# Designing a minibinder against a bacterial thiol peroxidase

The target is a bacterial thiol peroxidase.

Target sequence: MKPIHSIILAFATFFLTACATSGFTYKDFKVSKGNAEAGTGKTVVFGSSHLQLEGTPIKMGDTLRDAKLTTMPPGFKLVSLTEGKGKVRIVSIVPSLDTKVCEQQTHYLSEKNRGLDRDVQLITVSVDTPFAQKRFAEEANIRNVTFLSDYRGGDFGRAHGLLVPDLHLLARSVMVVDKDNVVRYLQVVPELASMPDMERAFEEARKVAGLPPPASAMSSSSGSMGGGY

Starting binder: GLDDYSDEELEKLFDEYELAIMEKQHRKIRKVMEEHKARRAAAGLDDDDDEEDMRVFMEAYAADPDAKLLSNPEALRAAFKEQLQ

Folding the sequences together gives this model.
């Protein structure tokens, strides 16, 4: 963070102070660098358990598939992510917002993107109901993420090979989708309880969007950026 | 019966049925997680056992009959039709 004689620093200081009074406390969860395959016949793990995946595998270079998701109330509409053609998107996919890792993944997307949200649409997909997503977003004070629900039979999960059918949950994943609906980055997290590599997803989204690297980025392990907020 | 409804009316009623089950399932799982958190706090345990949190969630979800019903589109449709009669 630059000294206080910067106009940008003064602005950032005001925001950090406001966030600190109600901010989310990040835990030191394991971050996965691995990548599983999507699709029927593939698995992800939770501890010693192997969870079966179901659906048509999505891979880097594939076109994002049309599947309906539900928006939060009062909208409560069926939409498809393919309707976002013309925008670069980060699609953060979580099993359920009711677990600490999923909650942190969503806060990370919203809060640690270093201004990427000005040019890249941030999306969270889960099987939680639209009402549960609305309650989460309000309690978390998250306003820069679009929440979309796959509660209706897991159609998005199945269309992309990310459904865990035995639990009716989605495998933890992050993808970057370009302006033509092409998947340019995909991580299917092999261990369900681990965080995705969100920093790698942000880097890839910047490349896809034609944005420069952040001017003065500090890693999450350095002072104010990782813990001081 | 079923013959008294248009296809559009049946789909709207099914959507309402599915949503009601999903909300019921969500409240049950949320209650389990809140009780788990409270039990840990009462035992003086910190809130850092992330694998245990996920394990409690996964076990509750897998055991919930509503979650099992939601994961089976054919069974869900059959249950809807039976209730409608």
């Amino acid at each position: 963070m630059k000294p206080i004689h910067s106009i940008i620093l003064a602005f950032a200081t005001f925001f950090l102070t406001a966030c600190a009074t109600s901010g989310f406390t990040y835990k030191d969860f394991k971050v996965s660098k691995g990548n599983a395959e999507a699709g029927t016949g593939k698995t992800v793990v939770f501890g010693s358990s192997h969870l079966q995946l179901e659906g048509t595998p999505i891979k880097m270079g594939d076109t994002l598939r049309d599947a309906k998701l539900t928006t939060m109330p009062p909208g409560f509409k069926l939409v498809s992510l393919t309707e976002g053609k013309g925008k670069v998107r980060i699609v953060s996919i979580v099993p359920s917002l009711d677990t600490k890792v999923c909650e942190q993944q969503t806060h990370y997307l919203s809060e640690k993107n270093r201004g990427l949200d000005r040019d890249v649409q941030l999306i969270t997909v889960s099987v939680d109901t639209p009402f549960a997503q609305k309650r989460f977003a309000e309690e978390a004070n998250i306003r820069n993420v679009t929440f979309l629900s796959d509660y209706r039979g897991g159609d998005f999960g199945r269309a992309h090979g990310l459904l865990v059918p035995d639990l009716h949950l989605l495998a933890r994943s992050v993808m970057v989708v370009d302006k033509d609906n092409v998947v340019r980055y995909l991580q299917v997290v092999p261990e369900l309880a681990s965080m995705p590599d969100m920093e790698r997803a942000f880097e890839e989204a910047r490349k896809v969007a034609g944005l420069p690297p952040p001017a003065s980025a500090m890693s999450s392990s350095s002072g104010s950026m990782g813990g001081g907020y | 019966g079923l013959d008294d409804y248009s296809d559009e009316e049946l789909e709207k009623l099914f959507d309402e049925y599915e949503l009601a089950i999903m909300e019921k399932q969500h409240r049950k799982i949320r209650k389990v997680m809140e009780e788990h958190k409270a039990r840990r706090a009462a035992a003086g345990l910190d809130d850092d056992d992330d694998e245990e949190d996920m394990r409690v969630f996964m076990e509750a979800y897998a055991a919930d009959p509503d979650a099992k019903l939601l994961s089976n589109p054919e069974a869900l449709r059959a249950a809807f039709k039976e209730q409608l009669q």

All structures and changes in binding described here come from prediction, not from experiment.

## The binder's loop and the start of helix 2

The first mutant carries two replacements in helix 2 of the binder, D50L and E51D. In the starting design, which serves as the template, D50 rests against the target's F29 and E51 only grazes the target's F46. By the model, the mutant is about as likely to bind as before, so the template stays. Its position on the target is too uncertain to show what either new side chain touches.

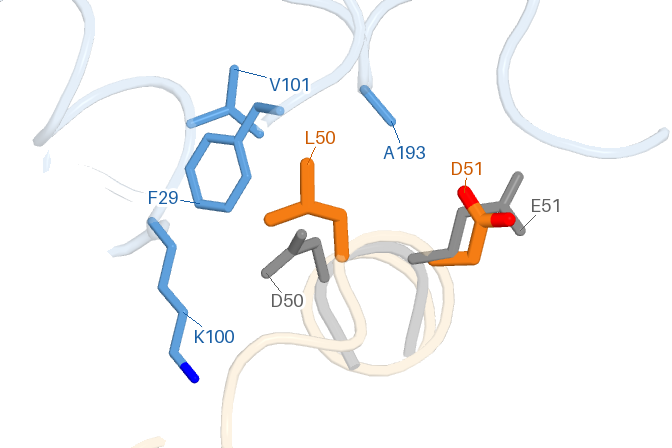
Binder replacements D50L and E51D near the target's F29, K100, V101 and A193, with old side chains in gray, new ones in orange and target residues in blue. Here and below, any dashes link polar atoms that lie close in one sampled model; the text follows the consensus of the predictions, so the two can differ.

D47H alters the loop before helix 2, where the aspartate makes glancing contact with the target's K27. The predicted chance of binding hardly moves, and the replacement is set aside. The pose is again unreliable, so no contacts can be assigned to the histidine.

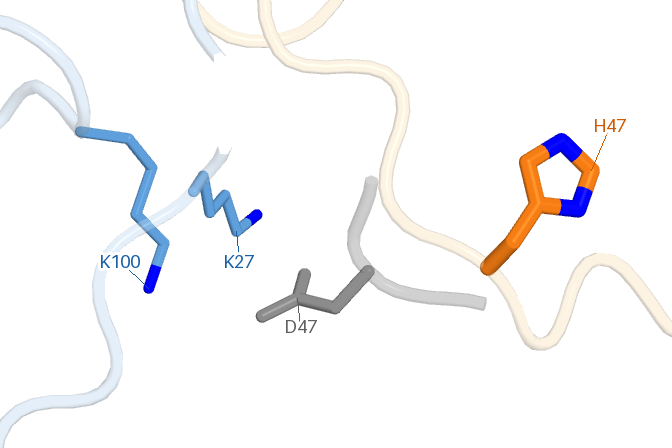
Binder replacement D47H with the target's K27 and K100.

In helix 2, D53A trims an aspartate that just reaches the target's K100. The model rates this mutant less likely to bind, and D53 stays. An acid near a lysine may offer useful electrostatic attraction even with little direct contact, but without a dependable pose for the mutant this remains a guess.

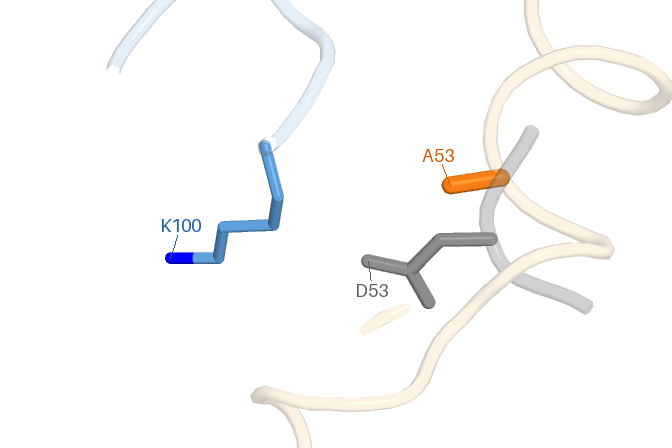
Binder replacement D53A with the target's K100.

Back in the loop, D48L removes a salt bridge to the target's K27. Binding is predicted to be about as likely as before, and the template is unchanged. The leucine lies against K27, whose long side chain offers hydrocarbon surface as well as a charge. Several helix 1 contacts also rearrange, but the original salt bridge appears dispensable.

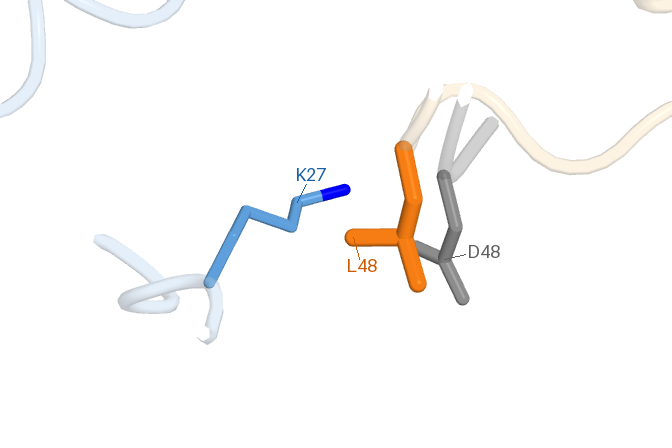
Binder replacement D48L with the target's K27.

## Helix 1 and the middle of helix 2

The next mutant combines E23L and H26Q in helix 1. The binder's E23 lies against the target's T129 and F131, with a hydrogen bond to T129 and a salt bridge to R135. Its neighbor H26 touches the target's A132 and hydrogen bonds to D98 and R135. This mutant is far more likely to bind, by the model, and becomes the template.

L23 now packs against the target's F131, and Q26 against F131 and A132. Elsewhere on the binder, M22 also reaches F131 and I29 meets the target's D98. Several polar bonds have been given up, which suggests that this patch suits uncharged side chains: a carboxylate pressed against a phenyl ring sheds water at a cost that a leucine avoids. Because the replacements come together, neither can be credited alone.

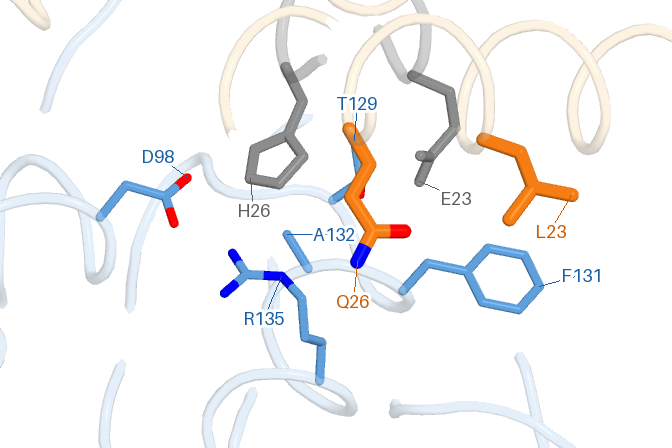
Binder replacements E23L and H26Q with the target's D98, T129, F131, A132 and R135.

M58I changes a helix 2 methionine that sits against the target's F46, L167 and L169. The model finds the mutant more likely to bind, and it takes over as the template. Isoleucine touches the same residues, while a few contacts elsewhere disappear, so the contacts alone do not explain the gain. A compact, branched side chain may lose less freedom than methionine on settling into this hydrophobic site.

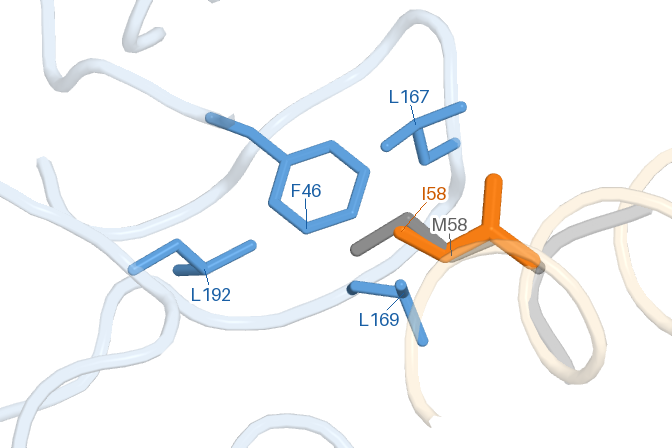
Binder replacement M58I with the target's F46, L167, L169 and L192.

M54Y and V56F together put aromatic rings on helix 2. The binder's M54 is nestled against the target's F46, P95 and L192, whereas V56 has no lasting contact with the target. Binding becomes far less likely, by the model, and both replacements are discarded.

Y54 keeps the methionine's partners and adds the target's T99, while F56 still makes no consistent contact. However, the binder's D53 and Y61 lose their hydrogen bonds to the target backbone at K100 and H168, respectively. These lie toward opposite ends of helix 2, so a rigid tyrosine may be keeping the helix from seating properly. An effect of F56 on the binder's own fold cannot be excluded.

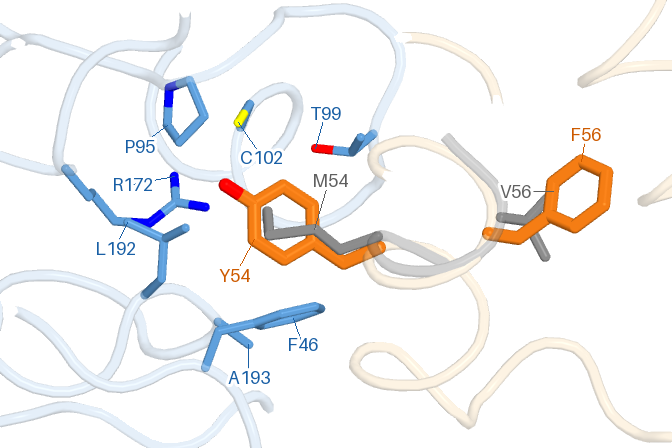
Binder replacements M54Y and V56F with target residues including F46, P95, T99 and L192.

E18D shortens a helix 1 side chain by one methylene group. The glutamate packs against the target's Y151, hydrogen bonds to it and forms a salt bridge with R152. With aspartate, the binder is less likely to bind in the model, so E18 remains. D18 preserves both polar interactions but loses the packing on Y151. Charge alone is apparently not enough, and the length of the side chain seems to matter too.

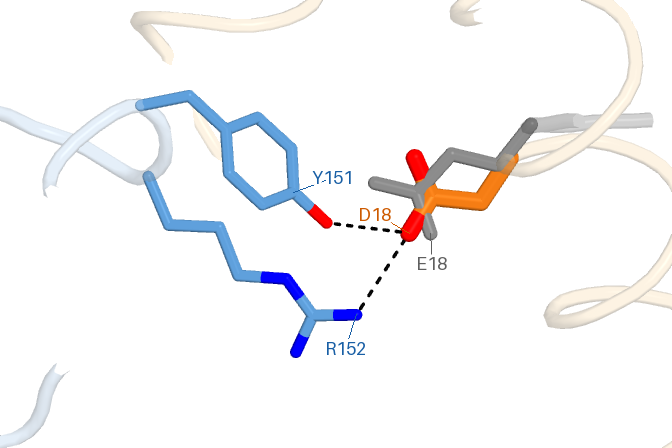
Binder replacement E18D with the target's Y151 and R152.

## The two ends of helix 2

D50M and Y61R are made together. In the template, D50 contacts the target's F29 and V101, while Y61 leans on the target's L169 and hydrogen bonds to the backbone of H168. The pair makes binding more likely, by the model, and is carried forward in a new template.

M50 covers the same nonpolar residues without bringing a charge to them. R61 packs on the target's L167 and hydrogen bonds to the backbone of both L167 and H168, a role suited to arginine's long reach and multiple donors. On helix 1, D15 regains a salt bridge to the target's R152, and E18 shifts from Y151 toward R152 and G153. Either replacement could account for the gain.

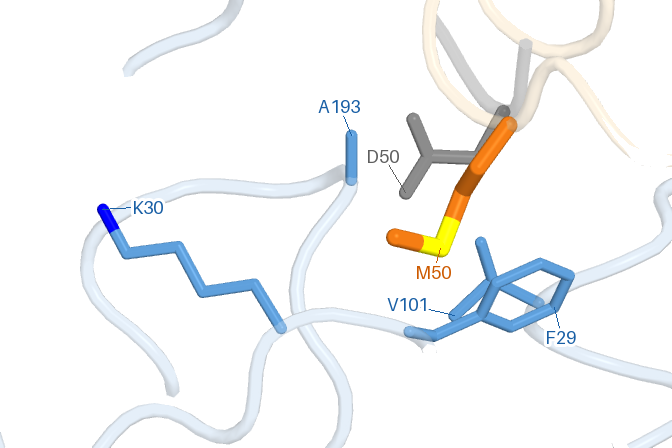
Binder replacement D50M with the target's F29, K30, V101 and A193.

## Helix 1 and helices 3 and 4

The next mutant pairs L19R in helix 1 with P73V in helix 4. L19 rests on the target's F131 and Y151, and P73 only brushes the target's R158. The model sees little difference in the likelihood of binding, and the template stands. R19 lies against the target's F76 and F131, while V73 finds no stable partner. Arginine can lie flat against aromatic rings, which may explain why it is tolerated here.

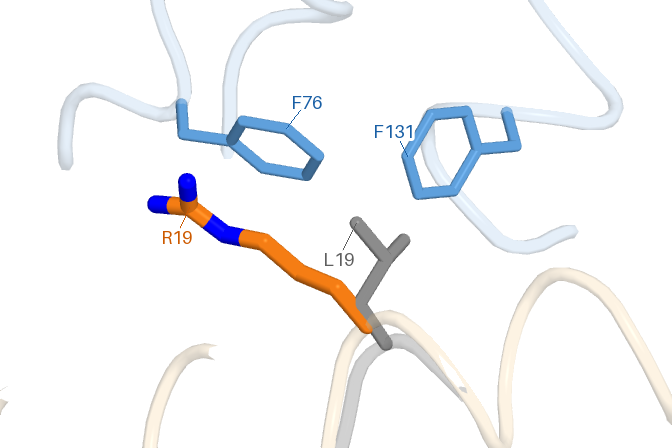
Binder replacement L19R with the target's F76 and F131, the old binder laid onto the new pose.

S71A removes a hydroxyl group from helix 3. The serine touches the target's P165 and hydrogen bonds to its backbone, while the serine's own backbone bonds to the target's R158. This mutant is less likely to bind, according to the model, and is dropped. A71 instead touches the target's H168 and forms a backbone-to-backbone hydrogen bond with G153. The change of partners suggests that the hydroxyl helps hold helix 3 in position.

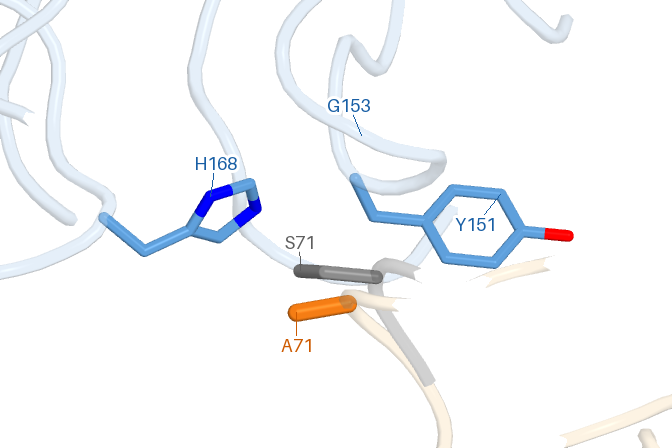
Binder replacement S71A with the target's Y151, G153 and H168, the old binder laid onto the new pose.

E18V in helix 1 is combined with A67K in helix 3. E18 now packs against the target's R152, forms a salt bridge with it and hydrogen bonds to the backbone of G153, while A67 sits against the target's L167. The predicted likelihood of binding falls, and neither replacement is kept. V18 touches the target's Y151 but cannot make the polar bonds, and K67 only skims the target's loop from P165 to H168. Both sites lose a contact, so either may be responsible.

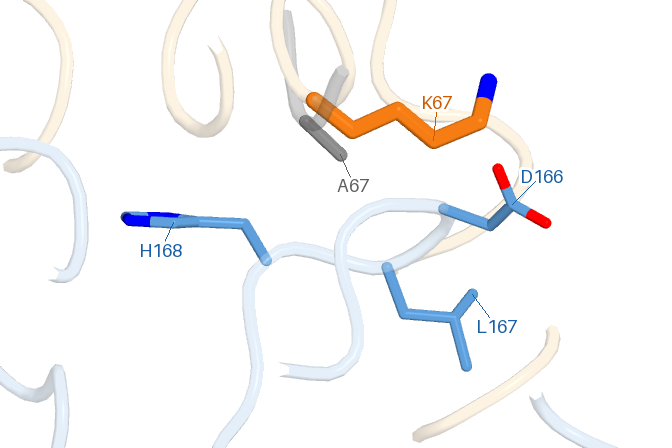
Binder replacement A67K with the target's D166, L167 and H168.

E18L alters the same glutamate, with its bonds to the target's R152 and G153, on its own. By the model, this mutant is also less likely to bind, so the template holds. Leucine still packs on R152 but forms neither the salt bridge nor the hydrogen bond. Since aspartate keeps the charge and leucine keeps the bulk, their losses together suggest that position 18 needs both a carboxylate and enough reach.

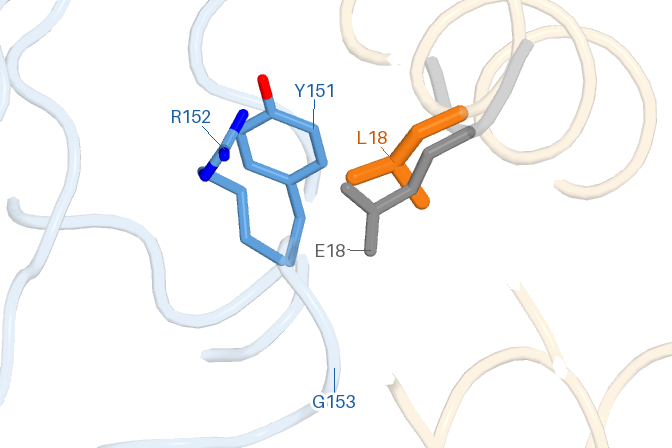
Binder replacement E18L with the target's Y151, R152 and G153.

## Packing near the target's V101 and Y151

M50L exchanges the helix 2 methionine that covers the target's F29 and V101. The mutant is neither clearly more nor less likely to bind in the model, and M50 is retained. Leucine keeps the contact with V101 but trades F29 for the target's K27 and K100. This site appears to accept more than one nonpolar shape.

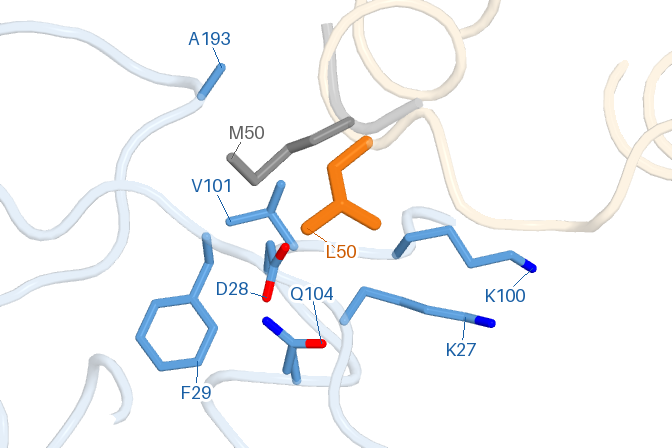
Binder replacement M50L with target residues including K27, F29, K100 and V101.

M22Q places an amide in helix 1 where methionine packs against the target's T129, Y151 and H168. The model judges binding less likely, and the template is kept. Q22 still touches Y151 and adds a hydrogen bond to its backbone, but no longer packs on T129 or H168. The binder's E18 also loses its salt bridge, and Q26 its bond to the backbone of the target's T129. The new hydrogen bond probably does not repay the lost packing and the cost of burying a polar group.

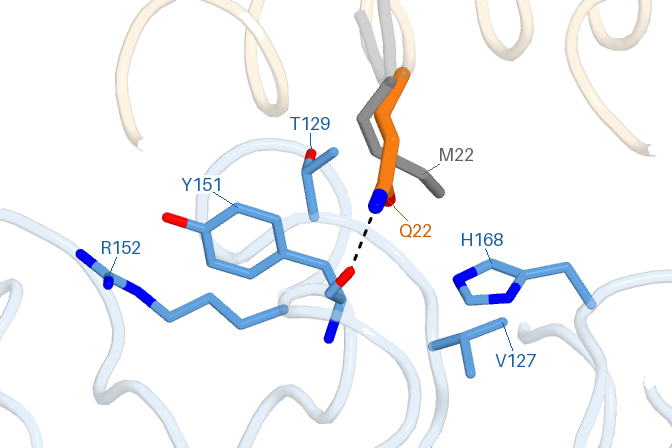
Binder replacement M22Q with target residues including T129, Y151, R152 and H168.

## The whole interface

The best design carries E23L, H26Q, D50M, M58I and Y61R. By the model, it is far more likely to bind than the starting design, and its interface is predicted with confidence.

Final binder: GLDDYSDEELEKLFDEYELAIMLKQQRKIRKVMEEHKARRAAAGLDDDDMEEDMRVFIEARAADPDAKLLSNPEALRAAFKEQLQ

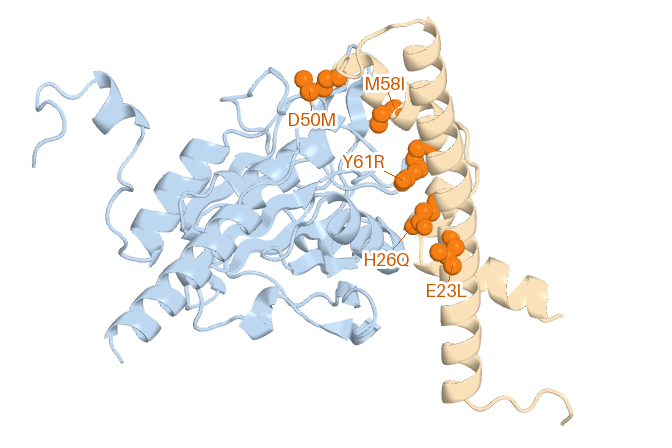
The final complex, with the target in pale blue, the binder in pale orange and side chains that differ from the start as orange spheres.

The predictions favor uncharged side chains against the target's T129 and F131 patch, with methionine at binder position 22 and the pair L23 and Q26, both of which settle against T129 in the final structure. On helix 2, they favor nonpolar packing without aromatic bulk: M54 against the target's F46, P95 and L192, and I58 against F46 and L167. Methionine and leucine serve about equally at position 50, beside the target's V101.

Around this packing, the favored polar residues are those that reach specific partners. E18 engages the target's R152 and G153, D53 meets K100, and S71 bonds to the backbone of P165. R61, introduced together with M50, bonds to the backbone of the target's L167 and H168. The loop positions 47 and 48 and the aromatic contact at position 19 appear more forgiving.

The predictions disfavor shortening E18 or making it nonpolar, putting glutamine at position 22, reducing D53 or S71 to alanine and, most strongly, introducing aromatic rings at positions 54 and 56 together.